# Mutations at the two-helix interface of a minibinder for a plant peptidylprolyl isomerase

The target is a peptidylprolyl isomerase from the green plants (Viridiplantae); the chain used may be one domain of a longer protein.

Target sequence: MIGLLFGVSSAVTGAFEAEGAGLPPEEKPRLCDNSCEKELLKVPMVTTESGLQYKDIKVGQGPSPPVGFQVAANYVAMVPSGQIFDSSLEKGQVYIFRVGSGQVIKGLDEGILSMKVGGKRRLYIPGSLAFPKGLNSAPGRPRVAPSSPVVFDVSLEYVPGLDIEEE

Starting minibinder, 71 residues, the first reference: NSEKFEDAVFDFFFAKKWEEMQELREKLKKQGLSYKERNKILDKEYAKYKKEFEENKDKYVKEYLEELKKQ

Predicted complex (target, then binder):
């Protein structure tokens, strides 16, 4: 009698396990897709005096934004495992803020201050330049431990008034 | 203070206009304009948004405050 319960394993309907069909998308939008990830392996790491590390995915044009300038930037923020905890792409809204003003973590401020418009950069931000109090978890967002390292992919989209000539 | 608050309201307002700015930027790229030429045009467009904001500030302050309540 025990073997008669195999009817439930009518996994002949195992076609329902076909990958992706009817399932919600699991991937969140990224600034660095799989191709970009492979290319990043070849990019040399830059380490600054503060201990911030970065790799340029794409170098932009023009001058870097001065401290206090308004910038428009897209970002994807990850814990070291690669799990995303914040993203402008997910929100569908570019992040507008005043760079170097303390409105964001120190590593992001420093990382953007040396970028050029149109540039894209992966920032490897040490915990001392990240979130000293950490970030609580939420549905779909991992916890960020106090002073733990984080990774930001950043695209610098626009800096109003950047090329105003000064004599 | 009121300068920091107004900056936050403007930044919120301009973030909603970004799609139009991005479309303009991509159009200018396809036309072959250099970075400097594109940036001059974008800065003119940005100035129009600043004017719109100043002329409708109370409306956008209200929108910003309503958005904060959702968060």
């Amino acid at each position: 009698m025990i073997g008669l319960l195999f009817g439930v394993s009518s996994a002949v309907t195992g076609a329902f396990e076909a990958e992706g069909a009817g399932l919600p998308p699991e991937e969140k939008p990224r600034l660095c897709d799989n191709s970009c990830e492979k290319e990043l392996l070849k990019v040399p790491m830059v380490t600054t005096e503060s201990g911030l590390q970065y790799k340029d995915i794409k170098v932009g044009q023009g001058p870097s934004p001065p401290v206090g300038f308004q910038v428009a930037a897209n970002y994807v923020a990850m814990v070291p495992s690669g799990q995303i905890f914040d993203s402008s792409l997910e929100k569908g809204q570019v992040y507008i803020f005043r760079v170097g003003s303390g409105q964001v973590i120190k590593g992001l401020d420093e990382g953007i201050l040396s970028m050029k418009v149109g540039g894209k950069r992966r920032l490897y931000i040490p915990g001392s330049l990240a979130f000293p109090k950490g970030l609580n978890s939420a549905p779909g967002r991992p916890r960020v431990a106090p002073s733990s390292p984080v990774v930001f992919d950043v695209s610098l989209e626009y800096v109003p008034g950047l090329d105003i000539e000064e004599e | 203070n009121s300068e920091k608050f107004e900056d936050a309201v403007f930044d919120f307002f301009f973030a909603k206009k970004w799609e139009e700015m991005q479309e303009l930027r991509e159009k200018l790229k396809k036309q072959g304009l250099s970075y400097k030429e594109r940036n001059k045009i974008l800065d003119k467009e940005y100035a129009k948004y600043k004017k719109e904001f100043e002329e409708n500030k109370d409306k956008y302050v209200k929108e910003y405050l309503e958005e904060l309540k959702k968060q």

Structures and binding changes alike are computed, the latter from how a structure prediction model rates the interface, and nothing here is measured in the laboratory.

## Both helices around target Tyr158

The first mutant combines three mutations in the binder: Phe14 to Tyr and Arg25 to Glu in helix 1, and Leu42 to Gln in helix 2. Together they are predicted to diminish binding sharply, and the reference stays as it is. In the reference, Phe14 packs against target Ile96 and Tyr158, Arg25 forms a salt bridge with target Glu157, and Leu42 packs on Tyr158. The mutant has no confidently predicted pose, so its own contacts cannot be read. One likely contributor is Glu25, which would set a negative charge near Glu157, but the three mutations are not separated.

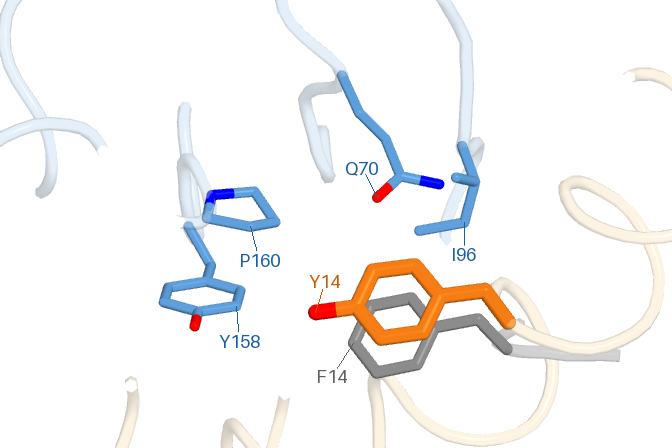
Phe14 to Tyr, laid onto the earlier design's pose, with the old side chain in gray, the new one in orange and target residues Gln70, Ile96, Tyr158 and Pro160 in blue. These views use one predicted model apiece and draw its polar contacts as dashes; only those that persist from model to model count as bonds in the text.

The next mutant carries Asp7 to Ala in helix 1 with Asn39 to Phe and Leu42 to Phe in helix 2. The calculation strongly disfavors this set, and the reference is kept. Asp7 forms a salt bridge with target Arg98, which alanine, having no charge, cannot make. Asn39 only grazes target Tyr158 and Asp163, whereas Leu42 packs on Tyr158 and also hydrogen-bonds to it through its own backbone. The binder is again not placed with confidence, and the loss cannot be assigned to any one position.

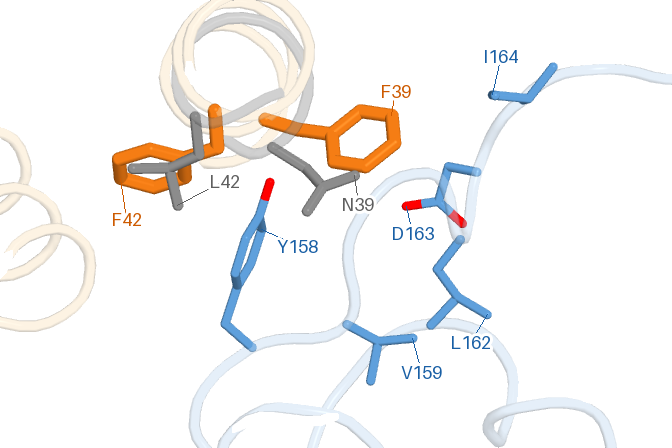
Asn39 to Phe and Leu42 to Phe, laid onto the earlier design's pose, near target Tyr158, Val159, Leu162, Asp163 and Ile164.

The third mutant has a single mutation, Phe14 to Trp. Predicted affinity decreases by a large margin, so Phe14 remains in the reference. Its ring lies against target Ile96 and Tyr158, and with tryptophan the model finds no reliable pose. Tryptophan is also aromatic but bulkier, so a plausible reading is that the space here suits phenylalanine and not a larger ring.

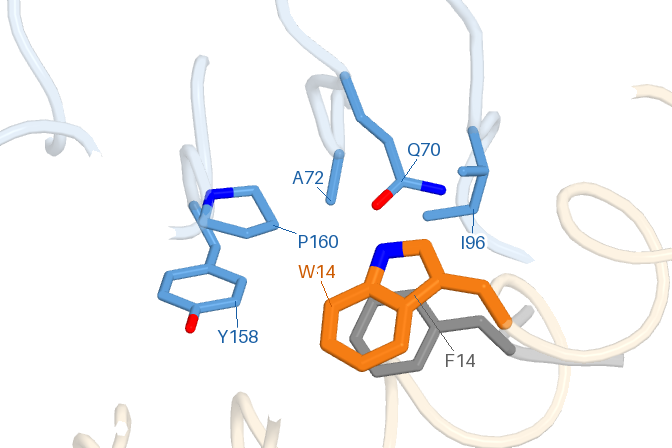
Phe14 to Trp, laid onto the earlier design's pose, near target Gln70, Ala72, Ile96, Tyr158 and Pro160.

## Position 35 and the target loops

This mutant pairs Tyr35 to Phe, in helix 2, with Lys69 to Ala, near the end of the same helix. It is predicted to boost binding, and both mutations enter the reference. Tyr35 packs on target Gln61, Gly62, Val117 and Asp163 and hydrogen-bonds to Asp163. Phe35 gives up that hydrogen bond, keeps Gln61 and Val117, and gains target Ile164, which binder Lys36 and Asn39 now touch as well. The gain probably reflects a better match between a nonpolar ring and the nonpolar Val117 and Ile164. Position 69 has no steady target contact before or after, though its share is not tested separately.

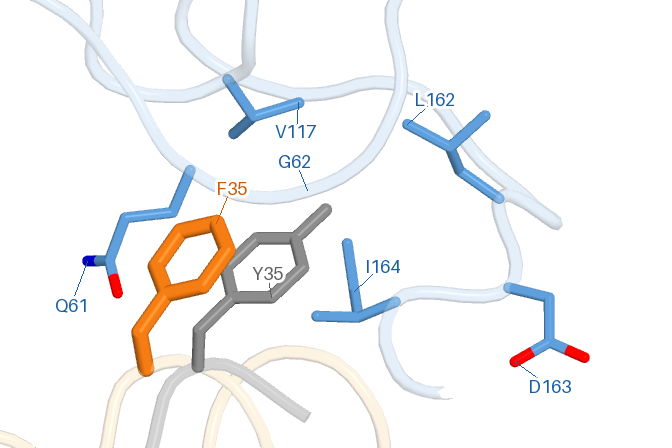
Tyr35 to Phe near target Gln61, Gly62, Val117, Leu162, Asp163 and Ile164.

Against the new reference, the following mutant makes three mutations: Phe14 to Leu, Leu42 to Trp and Tyr46 to Phe. The combination is heavily disfavored by the calculation, and none of it is retained. Phe14 and Leu42 both pack on target Tyr158. Tyr46, further along helix 2, packs on Tyr158 and Pro160 and hydrogen-bonds to target Gln70. Phenylalanine has no hydroxyl with which to keep that hydrogen bond, which may contribute to the loss. With no trustworthy pose for the mutant, the three effects remain entangled.

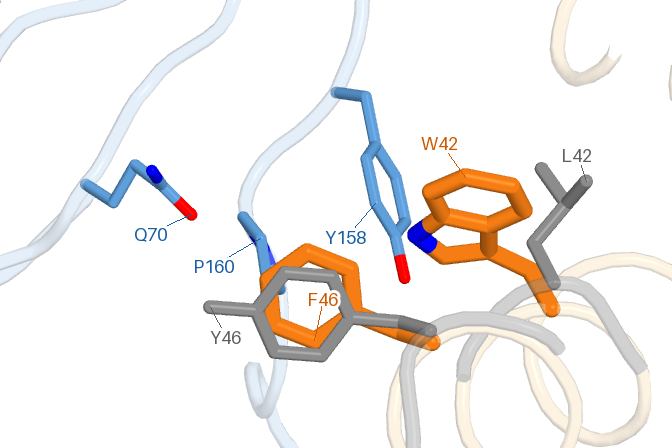
Tyr46 to Phe and Leu42 to Trp, laid onto the earlier design's pose, near target Gln70, Tyr158 and Pro160.

## Helix 1 beside target Gln93 to Arg98

Two helix 1 mutations come next, Ala15 to Leu and Met21 to His. Predicted affinity increases, and the reference takes up both. Ala15 makes only slight contact with target Gln93 and Ile96, while Leu15 packs firmly on both and adds Val94. This larger nonpolar surface is the likeliest source of the gain. His21 packs on target Tyr158 just as Met21 does, so the contacts show no clear advantage there. Binder Asp43 loses its backbone hydrogen bond to Tyr158, evidently a tolerable cost.

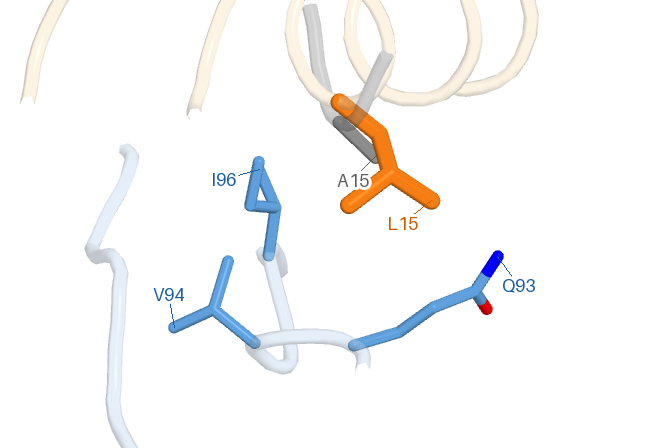
Ala15 to Leu near target Gln93, Val94 and Ile96.

The next mutant changes Phe10 to Leu, one turn before Phe14 in helix 1. Binding is predicted to fall steeply, and Phe10 stays. In the reference this residue makes only light contact with target Gln70 and Arg98, yet its replacement leaves the model without a dependable pose. Leucine is nonpolar but lacks the aromatic ring, which may matter; contacts this light do not explain so large an effect.

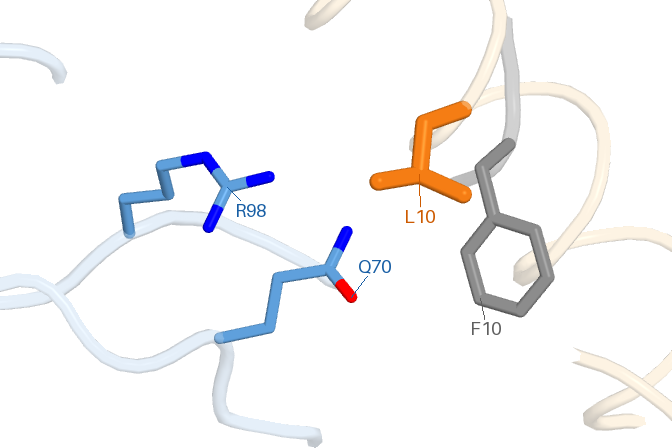
Phe10 to Leu near target Gln70 and Arg98.

Leu15 to Glu is the only mutation in the mutant that follows. The calculation disfavors it strongly, and Leu15 is kept. Leu15 packs on target Gln93, Val94 and Ile96, two of them nonpolar. A charged glutamate is a poor partner for such a surface, which fits the loss of a confident pose.

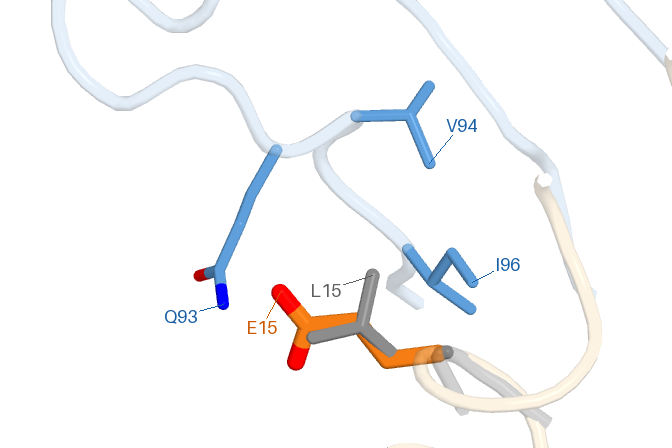
Leu15 to Glu, laid onto the earlier design's pose, near target Gln93, Val94 and Ile96.

## Between the Gln61 loop and Arg98

Phe35 to Tyr, tested alone, restores the starting residue at this position. It is predicted to diminish binding greatly, and the reference holds on to Phe35. Here the contacts of the mutant can be read: Tyr35 still packs on target Gln61, Gly62 and Val117 but no longer on Ile164, and its earlier hydrogen bond to Asp163 does not return. The added hydroxyl seems to cost nonpolar contact without earning a polar one. This single mutation shows that phenylalanine itself is preferred here in the current reference.

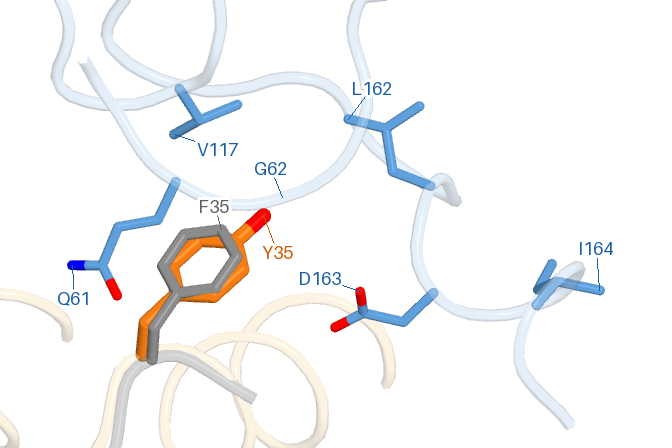
Phe35 to Tyr near target Gln61, Gly62, Val117, Leu162, Asp163 and Ile164.

The next mutant joins Asp7 to Ser, Phe14 to Thr and Tyr46 to Phe. Predicted affinity drops severely, and the reference is unchanged. Serine carries no charge to pair with target Arg98; threonine is smaller than phenylalanine and has no ring to lay against Ile96 and Tyr158; and Phe46 cannot keep the side-chain hydrogen bond to Gln70. Any of these losses could contribute, but no confident pose emerges to rank them.

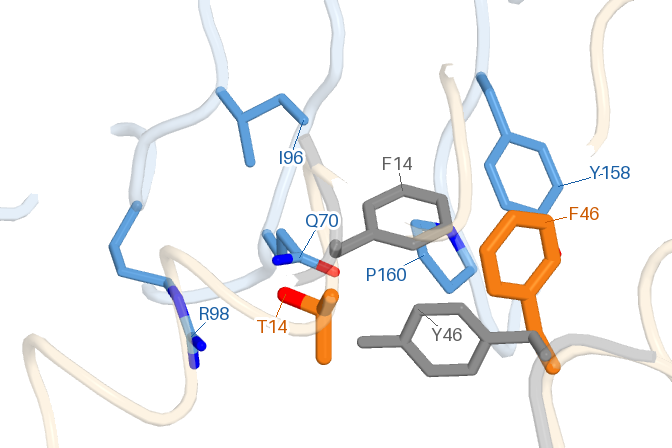
Tyr46 to Phe and Phe14 to Thr, laid onto the earlier design's pose, near target Gln70, Ile96, Arg98, Tyr158 and Pro160.

Phe10 to Tyr is another single mutation. The result is a large predicted loss of binding, leaving Phe10 in the reference. Tyrosine keeps the aromatic ring and adds a polar hydroxyl, so aromaticity alone is not enough at this position. As the light contacts with target Gln70 and Arg98 do not account for the size of the drop, the cause stays open.

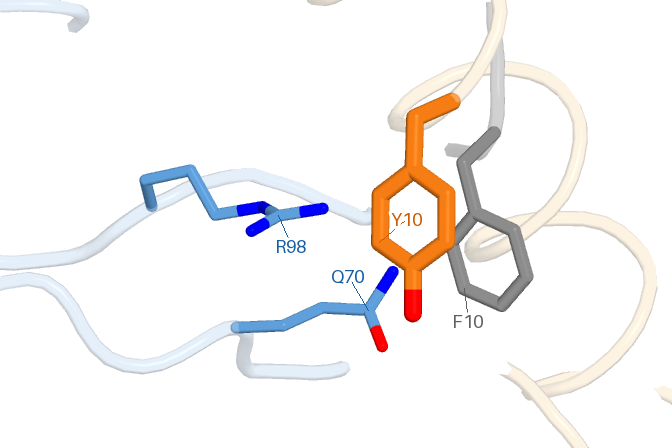
Phe10 to Tyr, laid onto the earlier design's pose, near target Gln70 and Arg98.

Asp7 to Ser returns in the following mutant, this time with Phe35 to Tyr. The pair is strongly disfavored, and the reference keeps Asp7 and Phe35. Tyrosine at position 35 is already predicted to be very costly by itself, so the result says little about serine, although serine does remove the charge that pairs with target Arg98. The binder's pose is now uncertain as well.

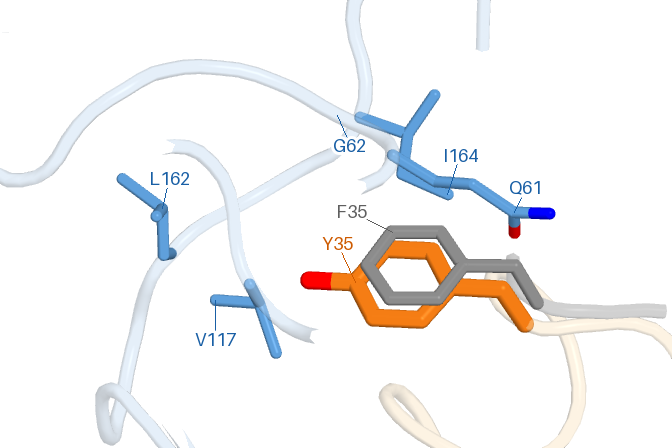
Phe35 to Tyr near target Gln61, Gly62, Val117, Leu162 and Ile164.

Two neighbors in helix 1 change together in the next mutant, Phe14 to Met and Leu15 to Ile. Binding is predicted to be much weaker, and neither mutation is adopted. Both new side chains are nonpolar, so polarity is not the issue. Methionine, however, lacks the ring that Phe14 sets against target Ile96 and Tyr158, and that may be the greater loss. Isoleucine at position 15 is not tested alone, and the model offers no firm pose.

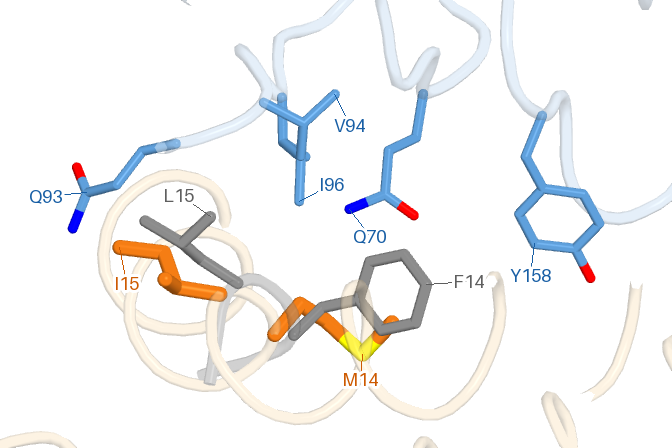
Phe14 to Met and Leu15 to Ile, laid onto the earlier design's pose, near target Gln70, Gln93, Val94, Ile96 and Tyr158.

## The Glu157 to Leu162 stretch

Asp43 to Gln, in helix 2, is made alone. Predicted affinity decreases, though the binder is still placed with confidence, and Asp43 is retained. The Asp43 side chain hydrogen-bonds to target Tyr158 and to the backbone of Gly161. Gln43 instead reaches the backbones of Pro160 and Leu162 and packs on Gly161 and Asp163. Around it, Phe14 gains Pro160 and His21 gains a hydrogen bond to Tyr158, but Arg25 loses its salt bridge with Glu157 and Leu42 its backbone hydrogen bond to Tyr158. The new contacts apparently do not repay those losses.

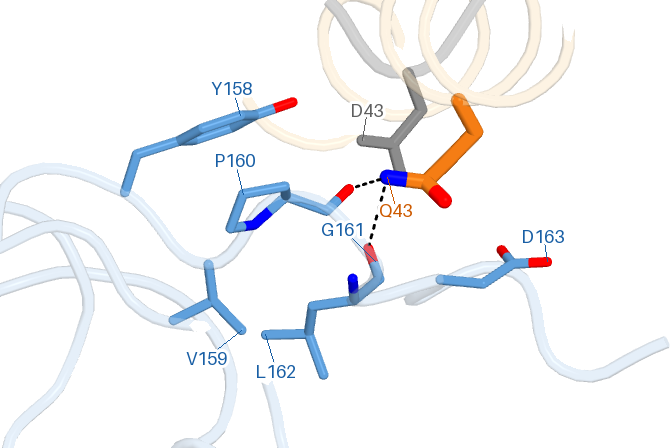
Asp43 to Gln near target Tyr158, Val159, Pro160, Gly161, Leu162 and Asp163.

In the next mutant, Tyr46 to His is the sole mutation. It is predicted to boost binding, and His46 joins the reference. Tyr46 hydrogen-bonds to target Gln70 and packs on Gln70 and Pro160. His46 preserves the hydrogen bond and the contact with Pro160, and packs on Tyr158 in place of Gln70. A smaller aromatic ring that can still hydrogen-bond seems to suit this spot.

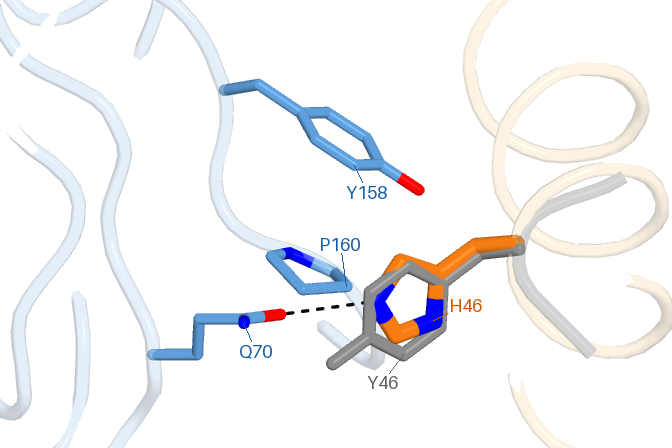
Tyr46 to His near target Gln70, Tyr158 and Pro160.

The following mutant combines Glu19 to Asp and Arg25 to Met, both in helix 1, with Lys70 to Arg near the end of helix 2. The calculation favors the set, and all three mutations are carried forward. Arg25 forms a salt bridge with target Glu157 and hydrogen-bonds to its backbone; Met25 abandons both and packs on Tyr158. Nonpolar contact with that ring may be worth more here than the charge pair. Positions 19 and 70 have no steady target contact in either design, but their contributions are not isolated.

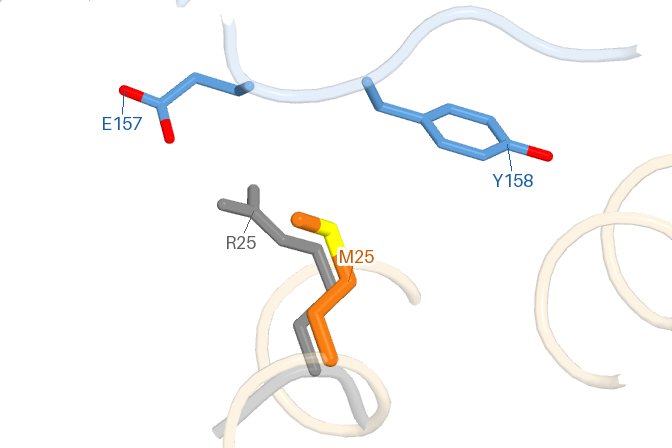
Arg25 to Met near target Glu157 and Tyr158.

Asp7 to Gly and Phe14 to Asn make up the next mutant. Together they are predicted to weaken binding severely, and the reference is left alone. Glycine has no side chain to form the salt bridge with target Arg98, and asparagine puts a small polar group where a nonpolar ring meets Ile96 and Tyr158. Both changes plausibly hurt, but without a confident pose their shares are unknown.

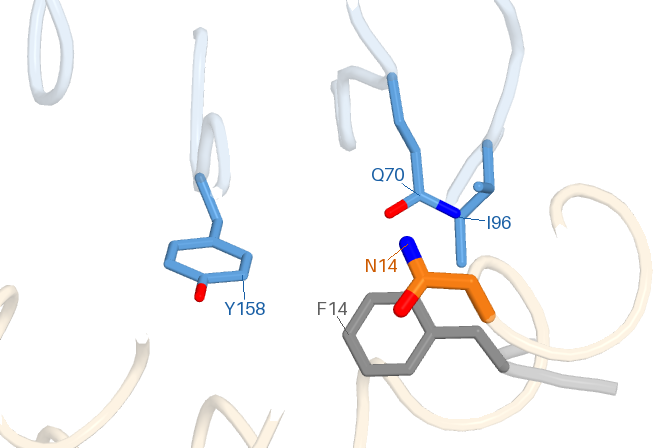
Phe14 to Asn, laid onto the earlier design's pose, near target Gln70, Ile96 and Tyr158.

## Helix 2 beside target Ile164 and Glu166

Phe10 to Leu now appears with Asn39 to Phe. The pair brings a large drop in predicted affinity and is not retained. Phe10 packs on target Gln70, and Asn39 packs on Ile164. Leucine at position 10 is strongly disfavored by itself in an earlier reference, which may be enough to explain the result. Whether Phe39 adds to the harm cannot be told.

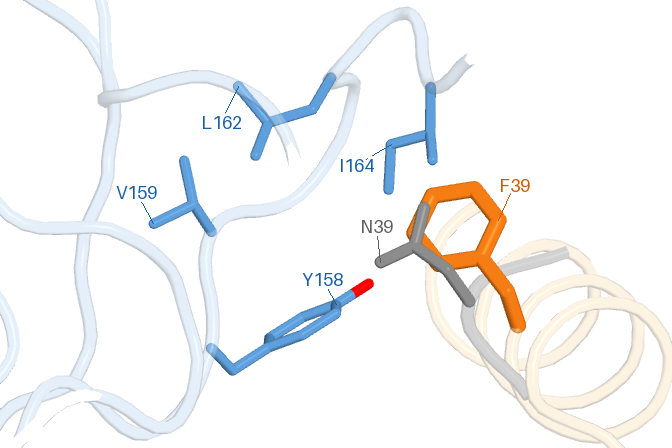
Asn39 to Phe, laid onto the earlier design's pose, near target Tyr158, Val159, Leu162 and Ile164.

A further mutant changes Ser34 to Asp, in the loop between the helices, and Lys36 to Ile, in helix 2. It is predicted to bind far less well, and the reference stands. Ser34 has no steady target contact, whereas Lys36 packs on target Ile164 and Glu166. Isoleucine could still meet Ile164 but removes a positive charge beside the negative Glu166, a possible reason for the loss. The two mutations are not separated, and the pose is unreliable.

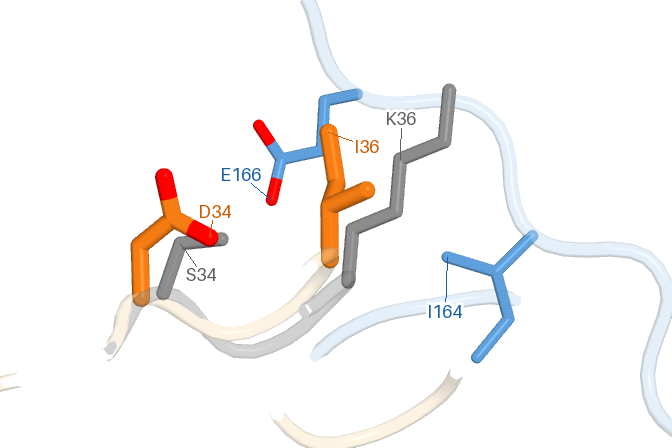
Lys36 to Ile and Ser34 to Asp, laid onto the earlier design's pose, near target Ile164 and Glu166.

## The final design and what this target wants

The best design overall is the reference reached with Met25. It differs from the start by Ala15 to Leu, Glu19 to Asp, Met21 to His, Arg25 to Met, Tyr35 to Phe, Tyr46 to His, Lys69 to Ala and Lys70 to Arg, and is predicted to bind far better than the starting design.

Final sequence: NSEKFEDAVFDFFFLKKWDEHQELMEKLKKQGLSFKERNKILDKEHAKYKKEFEENKDKYVKEYLEELARQ

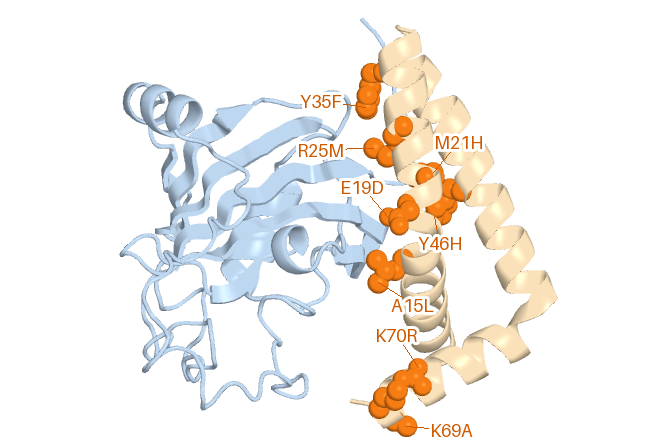
The whole final complex, with the target in pale blue, the binder in pale orange and the side chains that differ from the start as orange spheres.

The predictions favor a binder that sets nonpolar and aromatic side chains of helix 1 against target Ile96 and Tyr158, with helix 2 reaching from Tyr158 to the loops. Position 14 calls for phenylalanine: tryptophan fails alone, and tyrosine, leucine, threonine, methionine and asparagine all fail in company. Position 10 also favors phenylalanine over leucine or tyrosine, for reasons the contacts leave unclear. Leucine suits position 15, beside Val94 and Ile96, where glutamate is to be avoided; its advantage over alanine is seen only together with His21.

On helix 2, the clearest preferences are phenylalanine over tyrosine at position 35, aspartate over glutamine at 43, and histidine over tyrosine at 46. Methionine at position 25 is promising beside Tyr158, though it arrives with two other mutations, and glutamate there appears only in a mutant that fails.

Other positions call for caution. Every mutant that removes the negative charge of Asp7, opposite Arg98, fares badly, but always with other mutations present. The same doubt covers replacing Leu42, Asn39 or Lys36, so keeping these residues is the safer choice. Asp11, which pairs with Arg98 and hydrogen-bonds to Gln70, and Trp18, which packs on Ala72, Val94, Glu157 and Tyr158, are never varied; their contacts in the final model are a reason to keep them, not proof that they are the best choices.